Nanobody substitutions against a DUF4440 domain-containing protein

The target was a DUF4440 domain-containing protein: MTQQQADEFAEQWIEAWNSHDLDRIMAHYSEDLIFYSPVIVSLGVNDKGRIDGKELLQLYFKKGLNAYPELNFKLLHVFCGIDSLVIQYESVNGKLAAELMQFGMPTLATRVACHYQNTNRQ

The starting nanobody was: QVQLVESGGGLVQAGGSLRLSCAASGSISGTFFMGWYRQAPGKERELVAAIYRNDDIDYADSVKGRFTISRDNAKNTVYLQMNSLKPEDTAVYYCNFLKPSSDGDDPDPEAYWGKGTPVTVSS

Computed backbone of the complex, before any changes:
């Protein structure tokens, strides 16, 4: 994956989220993707922090759009890898986030791992 | 603080119906999500049905056309009507409400869960 390809994907992904258009967001993901986020655990959904498949992920993302009707992500950095990238962005409420995405063919995310900067909430 | 109590679960034969209720007490102001999850033994908890503050409704594909979520705002109660039940619907069903975060250092929504109501569908 070239830097130009990664940058274009990341910009479109950010624009999709900032449009609040769930169909545009979901167009970035494969039908059988695996999605990891610590937020899944903090919401009590499951203890593995994992969602399998595009259908269940769409329902999960709709919760996020409803939680934050003023959601507006700011793209910070894009790192390219072997059929993969990391998108670093400013998430809701100024929280720094990084998402590792792995791609199959065609270029749709098949595995995602969300990471957040902890601000010490204890 | 929100407390959620599920009721209406039980044993039913395949093809039968059950109606689940989730009664909420405490401050539900600001709730933007009210939903039903289910968890079968050895499986992950999965979303079944959701109703949002604006009355948008979503269902998992496995239950579309058979299950109906609704709410009664006067009673602070959310319902799940389950028709044409199948053995694969056997699970503990949990009610879940989400409110926006009240902690500025933690942007994650506040999640409230009931203790669950078991549903068994026999063949």
């Amino acid at each position: 994956m070239t830097q130009q390809q990664a940058d274009e994907f990341a910009e479109q992904w950010i624009e999709a989220w900032n449009s609040h258009d769930l169909d545009r967001i979901m167009a970035h993901y494969s039908e059988d993707l695996i999605f990891y986020s610590p937020v899944i655990v903090s919401l009590g959904v499951n203890d593995k922090g994992r969602i399998d498949g595009k259908e269940l992920l769409q329902l999960y993302f709709k919760k996020g759009l409803n939680a934050y009707p003023e959601l507006n992500f700011k793209l910070l950095h894009v790192f390219c890898g072997i059929d993969s990238l990391v998108i670093q962005y400013e998430s809701v409420n100024g929280k720094l986030a990084a998402e590792l995405m792995q791609f199959g063919m065609p270029t749709l995310a098949t595995r995602v791992a969300c990471h957040y900067q902890n601000t010490n909430r204890q | 603080q929100v407390q959620l109590v599920e009721s209406g679960g039980g044993l039913v034969q395949a093809g039968g119906s059950l109606r689940l209720s989730c009664a909420a007490s405490g401050s539900i102001s600001g709730t933007f999500f009210m939903g039903w999850y289910r968890q079968a033994p050895g499986k992950e908890r999965e979303l079944v049905a959701a109703i949002y503050r604006n009355d948008d409704i979503d269902y998992a594909d496995s239950v579309k056309g058979r299950f109906t979520i609704s709410r009664d705002n006067a009673k602070n109660t959310v319902y799940l009507q389950m028709n044409s039940l199948k053995p694969e619907d056997t699970a503990v069903y949990y009610c879940n409400f989400l409110k926006p975060s009240s902690d500025g250092d933690d942007p994650d929504p506040e999640a409230y869960w009931g203790k669950g109501t078991p549903v068994t569908v026999s063949s």

All structures and binding effects here are model predictions, so experiments might show something different.

Variant 1. Changing binder tyrosine 52 to arginine and aspartate 106 to leucine was computed to be strongly negative for binding against the start. Tyr52, in CDR2, had rested against target Lys62, Lys63 and Asn66, while Asp106, in CDR3, had no lasting contact. No reliable pose emerged, perhaps because those lysines repelled arginine.

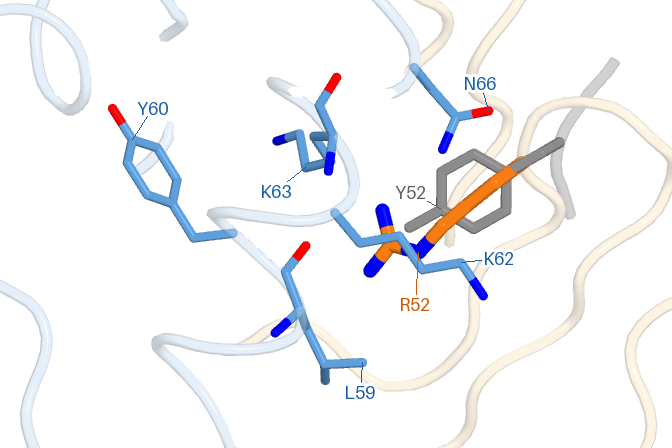
Tyrosine 52 to arginine, overlaid on the earlier pose, with the old side chain gray, the new orange, and target residues including Lys62 and Lys63 blue. The close-ups each come from a single predicted structure, whose polar contacts are dashed; the text goes by what most predictions agree on, which may be fewer bonds.

Variant 2. For proline 100 to arginine with aspartate 105 to tyrosine, the predicted result was a gain in binding over the start. Neither CDR3 position had held the target steadily. Now Arg100 formed a salt bridge with target Glu70, hydrogen-bonded to the Ala67 backbone and lay against Tyr68, while Tyr105 met target Asn120. Either substitution could have helped, and both were carried forward.

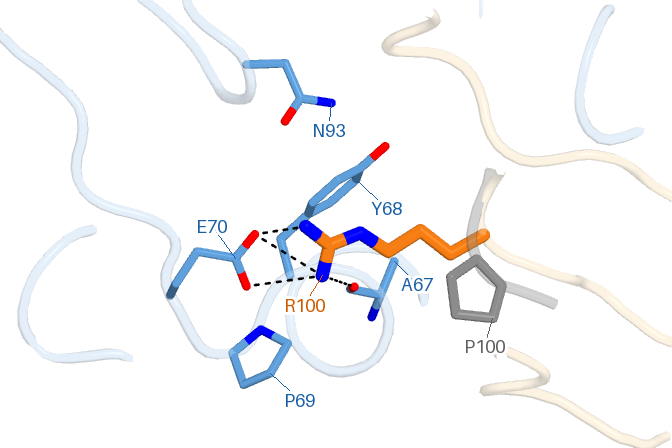
Proline 100 to arginine, near target Ala67, Tyr68 and Glu70.

Variant 3. Judged against the best design so far, arginine 100 to tyrosine conferred greatly diminished predicted binding. The binder could no longer be placed with confidence. Neutral tyrosine cannot replace a salt bridge to target Glu70, which suggested that arginine's charge mattered.

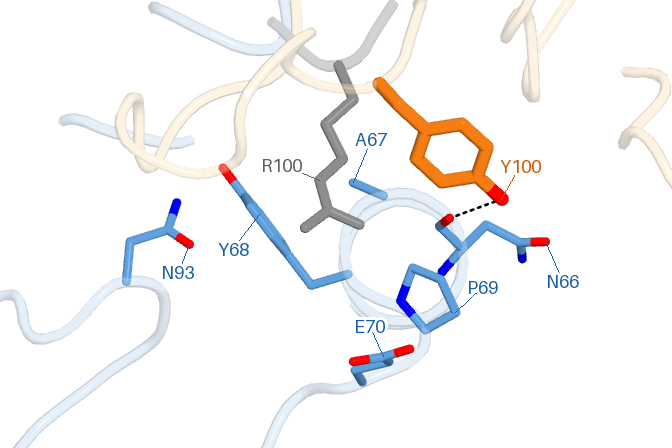
Arginine 100 to tyrosine, near target Tyr68 and Glu70.

Variant 4. In silico, arginine 53 to methionine with aspartate 58 to asparagine lowered affinity sharply. In CDR2, Arg53 had hydrogen-bonded to the target's Asn66 backbone, and Asp58 had touched target Leu59 and paired with Lys62. Removing both charges left no dependable pose, and neither substitution could be blamed alone.

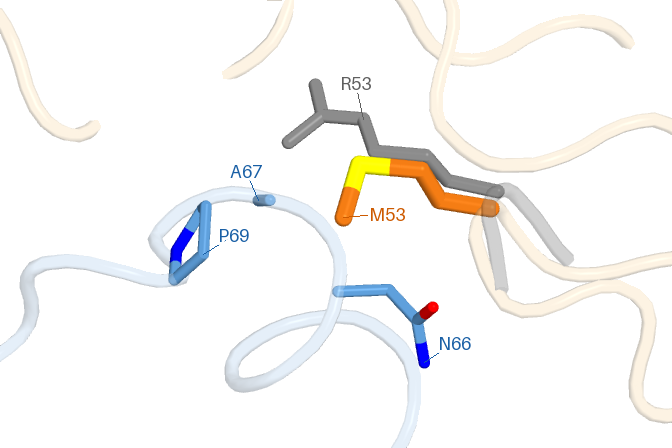
Arginine 53 to methionine, overlaid on the earlier pose near target Asn66.

Variant 5. Tyrosine 52 to leucine was computed to be strongly negative for binding against the best design so far. The pose became uncertain. Leucine is hydrophobic, but apparently could not replace the broad ring lying against target Lys62, Lys63 and Asn66.

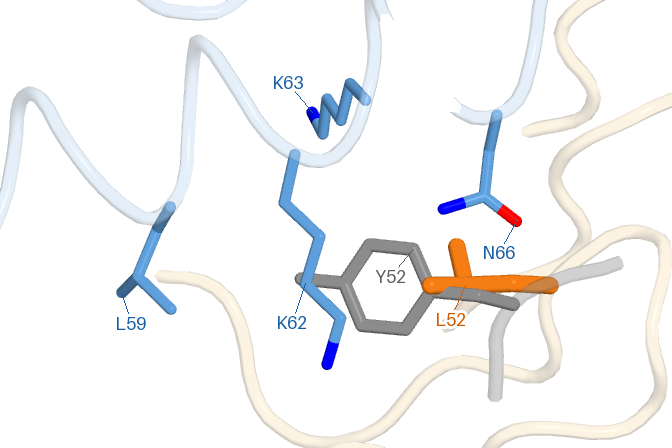
Tyrosine 52 to leucine, near target Lys62, Lys63 and Asn66.

Variant 6. For leucine 98 to isoleucine, the predicted result was rough parity in binding with the best design so far. This CDR3 residue kept its contact with target Lys63 but lost Leu43, while binder Arg100 gained a hydrogen bond to target Asn93. The shifted branching seemed tolerated, but was not adopted.

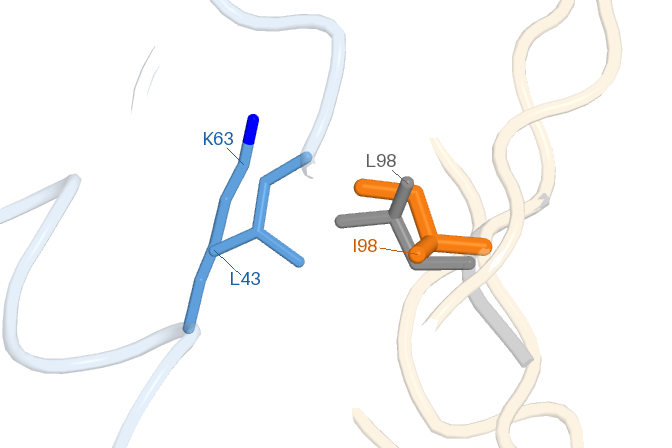
Leucine 98 to isoleucine, near target Leu43 and Lys63.

Variant 7. Judged against the best design so far, arginine 53 to asparagine, asparagine 54 to aspartate and tyrosine 105 to lysine conferred diminished predicted binding. Both CDR2 positions lost their hydrogen bonds to target Asn66, and position 105 lost target Asn120. A new contact between binder Pro107 and target Val92 apparently did not compensate.

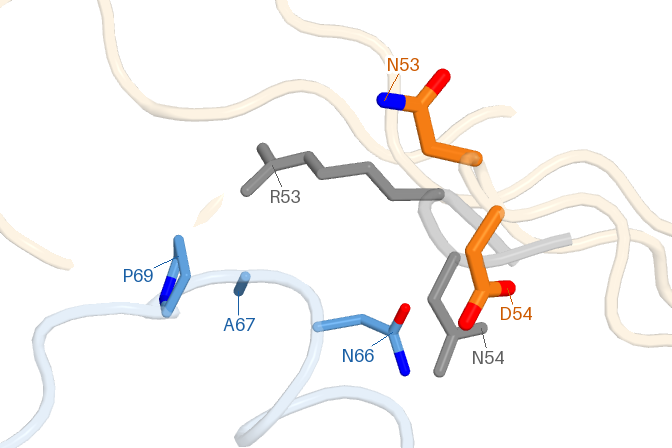
Arginine 53 to asparagine and asparagine 54 to aspartate, near target Asn66.

Variant 8. In silico, arginine 100 to glycine lowered affinity greatly. Glycine had no side chain to offer target Ala67, Tyr68 or Glu70, and no trustworthy pose remained. With both a bulky and a minimal replacement faring badly, arginine's reach and charge looked important.

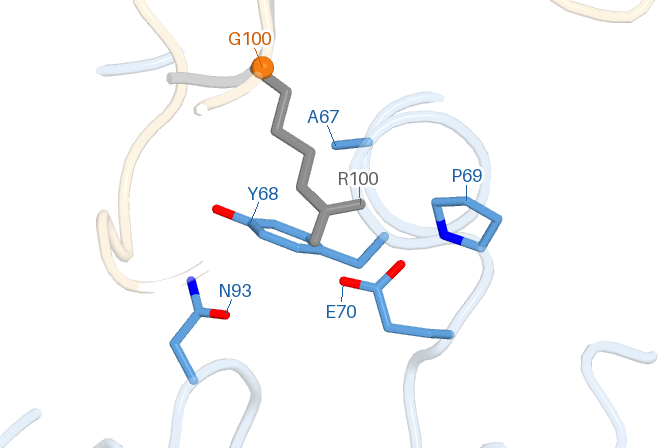
Arginine 100 to glycine, near target Ala67, Tyr68 and Glu70.

Variant 9. Phenylalanine 32 to lysine, arginine 53 to leucine and proline 107 to methionine were together computed to be strongly negative for binding. Phe32, in CDR1, had covered target Lys63, Asn66 and Ala67, Arg53 had bonded to target Asn66, and Pro107 had only grazed target Tyr68 and Asn93. Charge repulsion near Lys63 may have contributed, but there was no reliable pose to examine.

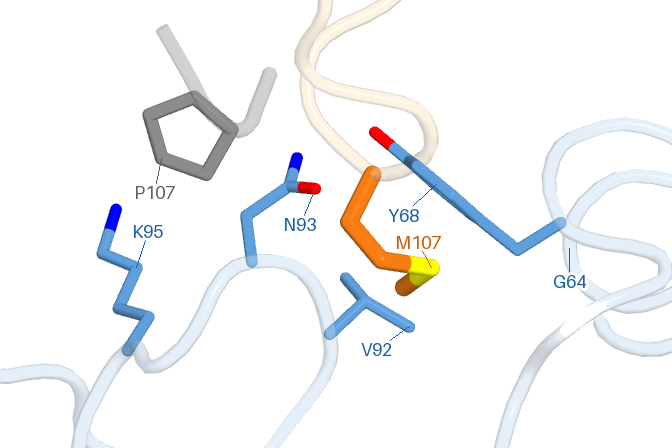
Proline 107 to methionine, overlaid on the earlier pose near target Tyr68 and Asn93.

Variant 10. For phenylalanine 33 to glutamine with proline 107 to tyrosine, predicted binding was about level with the best design so far. In CDR1, Gln33 replaced packing against target Lys63 with a hydrogen bond, while binder Tyr37 lost its own bond to that lysine. Tyr107, like proline, only brushed target Tyr68 and Asn93, though these gained hydrogen bonds from binder Asp108 and Arg100, respectively. The changes may have balanced, and neither substitution was kept.

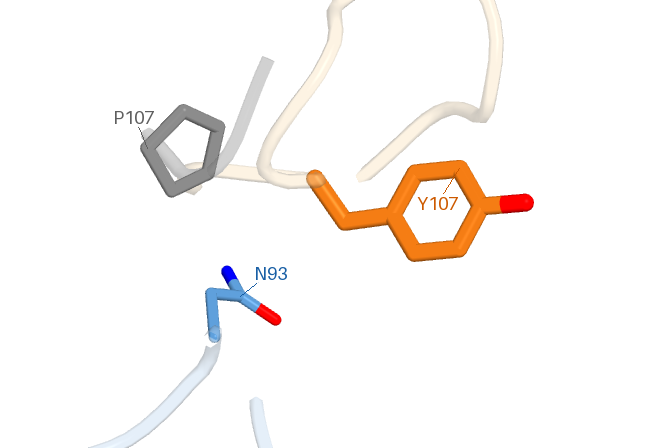
Proline 107 to tyrosine near target Asn93, with the old binder overlaid on the new pose.

Variant 11. Judged against the best design so far, arginine 53 to isoleucine with aspartate 58 to alanine conferred much weaker predicted binding. The hydrogen bond to target Asn66 and the salt bridge to Lys62 disappeared, and binder Arg100 lost its hold on target Ala67, Tyr68 and Glu70. New framework contacts with target Asp47, Lys48 and Leu59 seemed a poor exchange.

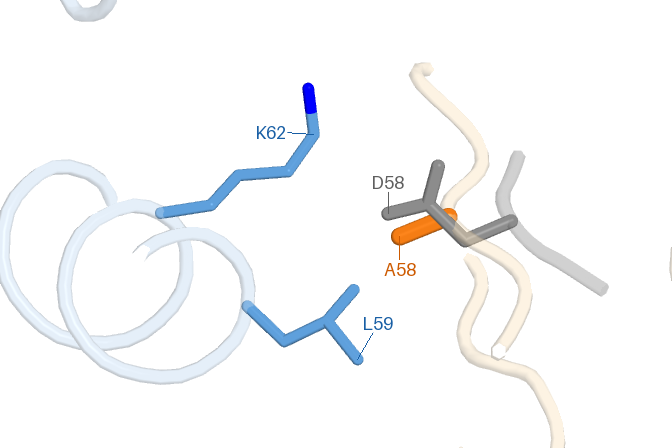
Aspartate 58 to alanine, near target Leu59 and Lys62.

Variant 12. In silico, arginine 53 to methionine with arginine 100 to tyrosine lowered affinity steeply. Met53 lost the bond to target Asn66. Tyr100 bonded to that residue's backbone and lay against target Ala67 and Pro69, but the Glu70 salt bridge was gone. Simply occupying this patch appeared insufficient.

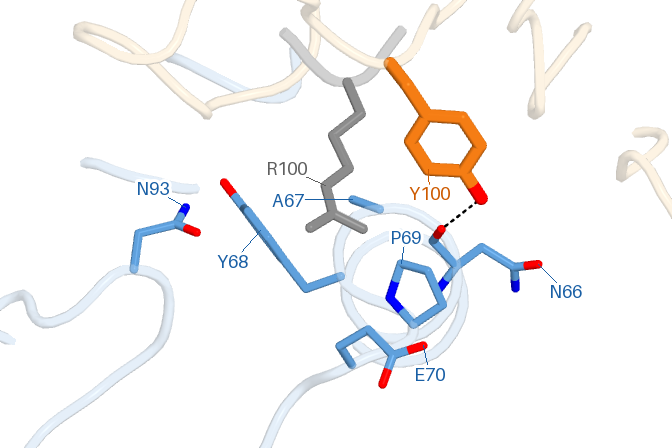
Arginine 100 to tyrosine, near target Asn66, Ala67, Pro69 and Glu70.

Variant 13. Phenylalanine 32 to isoleucine was computed to be roughly flat for binding. Ile32 lost target Lys63, kept Ala67 and bonded to Asn66 through its own backbone. Binder Arg53 gained contacts while Arg45, Tyr52 and Asp56 lost some, plausibly an even trade. Phenylalanine stayed.

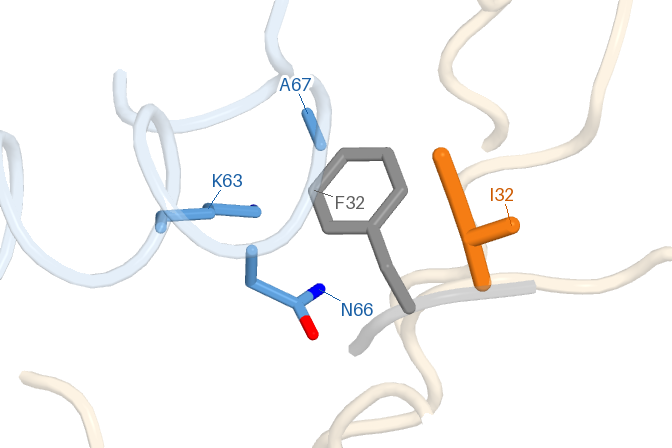
Phenylalanine 32 to isoleucine, near target Lys63, Asn66 and Ala67.

Variant 14. For asparagine 54 to aspartate with leucine 98 to lysine, the predicted result was a large loss of binding. The Asn54 backbone had bonded to target Asn66, and Leu98 had touched target Leu43 and Lys63. No convincing pose survived. Repulsion between binder Lys98 and target Lys63 was a possible cause, though it was not tested separately.

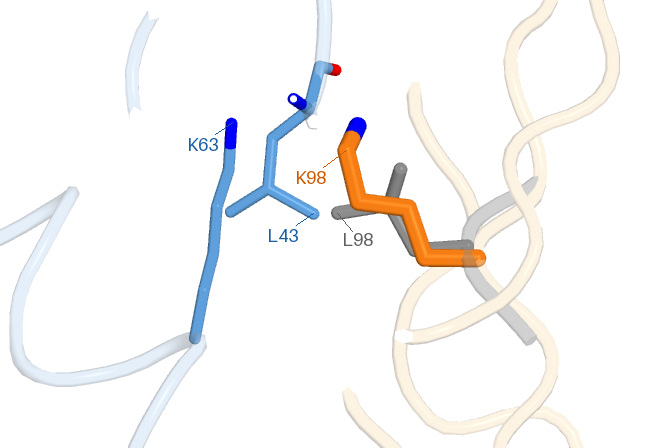
Leucine 98 to lysine, overlaid on the earlier pose near target Leu43 and Lys63.

Variant 15. Judged against the best design so far, tyrosine 52 to arginine with glycine 104 to leucine conferred far poorer predicted binding. The pose was again unresolved. Gly104, in CDR3, had made no stable contact, so suspicion fell on losing the ring beside target Lys62 and Lys63, consistent with variants 1 and 5.

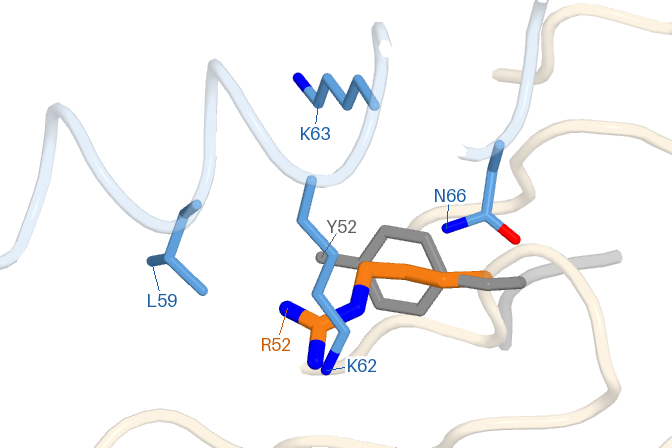
Tyrosine 52 to arginine, overlaid on the earlier pose near target Lys62 and Lys63.

Variant 16. In silico, alanine 111 to glycine raised affinity. Either residue at this CDR3 position only skimmed target Ser42 and Leu43. Elsewhere, binder Leu47 gained contact with target Leu59, and binder Arg45 lost its bond to target Gly44. These contacts did not explain the gain, although extra backbone freedom might. Gly111 was carried forward.

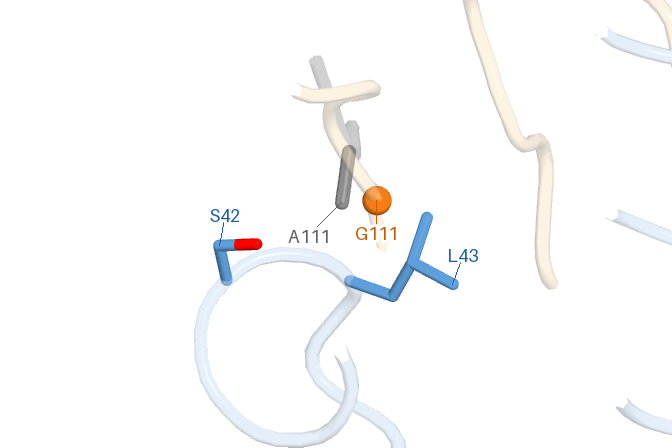
Alanine 111 to glycine, near target Ser42 and Leu43.

Variant 17. Proline 107 to tryptophan was computed to be negative for binding against the best design so far. There, Pro107 had touched target Asn93 and bonded through its backbone to Tyr68. Tryptophan instead leaned on target Val39 and Tyr68, and salt bridges from binder Asp56 to target Lys62 and binder Asp108 to target Lys95 were lost. Its bulk may have displaced the loop.

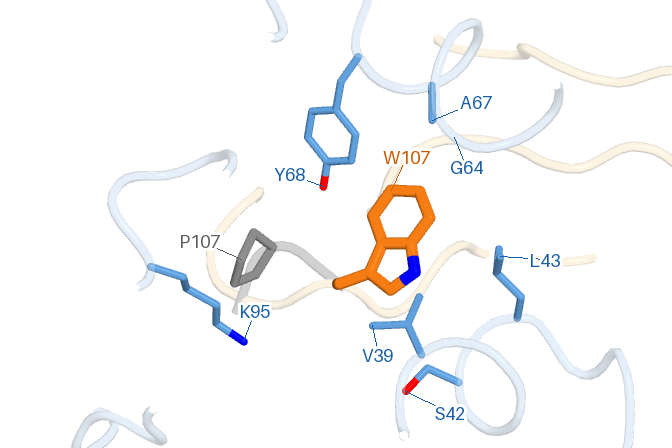
Proline 107 to tryptophan, near target Val39, Tyr68 and Lys95.

Variant 18. For leucine 98 to aspartate, serine 102 to aspartate and proline 109 to alanine, the predicted result was a gain in binding over the best design so far. Asp98 still touched target Leu43 and now formed a salt bridge with Lys63. Ala109 traded packing on target Leu43 for a backbone hydrogen bond to Ser42, while position 102 remained without a steady partner. Binder Asp106 newly engaged target Lys95, Asn118 and Thr119, although binder Pro107 lost its bond to target Tyr68. Charge pairing and a freer backbone may both have helped, and all three substitutions were kept.

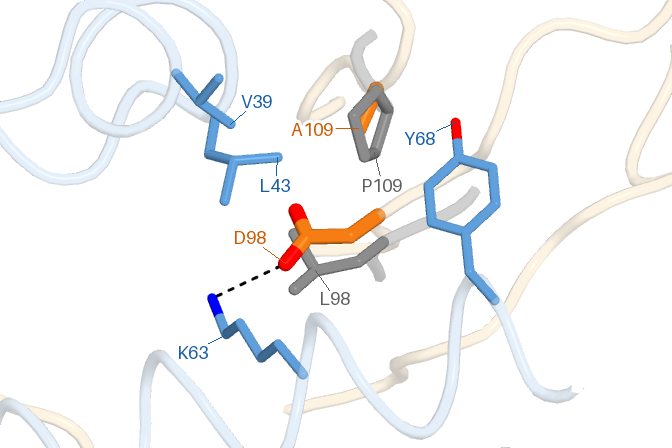
Leucine 98 to aspartate and proline 109 to alanine, near target Leu43 and Lys63.

The best design overall was variant 18, predicted to bind far better than the start, with a confidently modelled interface. It carried Asp98, Arg100, Asp102, Tyr105, Ala109 and Gly111, all in CDR3: QVQLVESGGGLVQAGGSLRLSCAASGSISGTFFMGWYRQAPGKERELVAAIYRNDDIDYADSVKGRFTISRDNAKNTVYLQMNSLKPEDTAVYYCNFDKRSDDGYDPDAEGYWGKGTPVTVSS

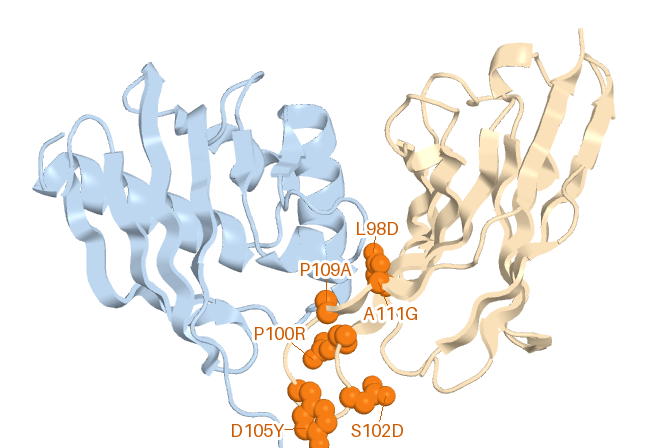
The final complex, with the target pale blue, the binder pale orange and side chains differing from the start as orange spheres.

Taken together, the predictions favored a binder that met the target's Lys62 to Glu70 stretch with packing and complementary charge. That meant an aromatic ring at binder position 52, acids at 56 and 58 facing target Lys62, and arginine at 100 reaching target Glu70. Binder Arg53 and Asn54 supplied hydrogen bonds to target Asn66, though neither was changed alone. Binder position 98 accepted leucine or isoleucine and, in the best combination, aspartate facing target Lys63, while position 32 accepted either phenylalanine or isoleucine.

Around that core, the favored design had binder Asp106 and Asp108 paired with target Lys95, small residues at 109 and 111 beside target Ser42, and framework Tyr37 and Trp113 against target Val45. The predictions argued against replacing binder Tyr52 or Arg100, stripping polar contacts from CDR2, putting tryptophan at 107 and, more tentatively, bringing positive charge up to the target's lysines.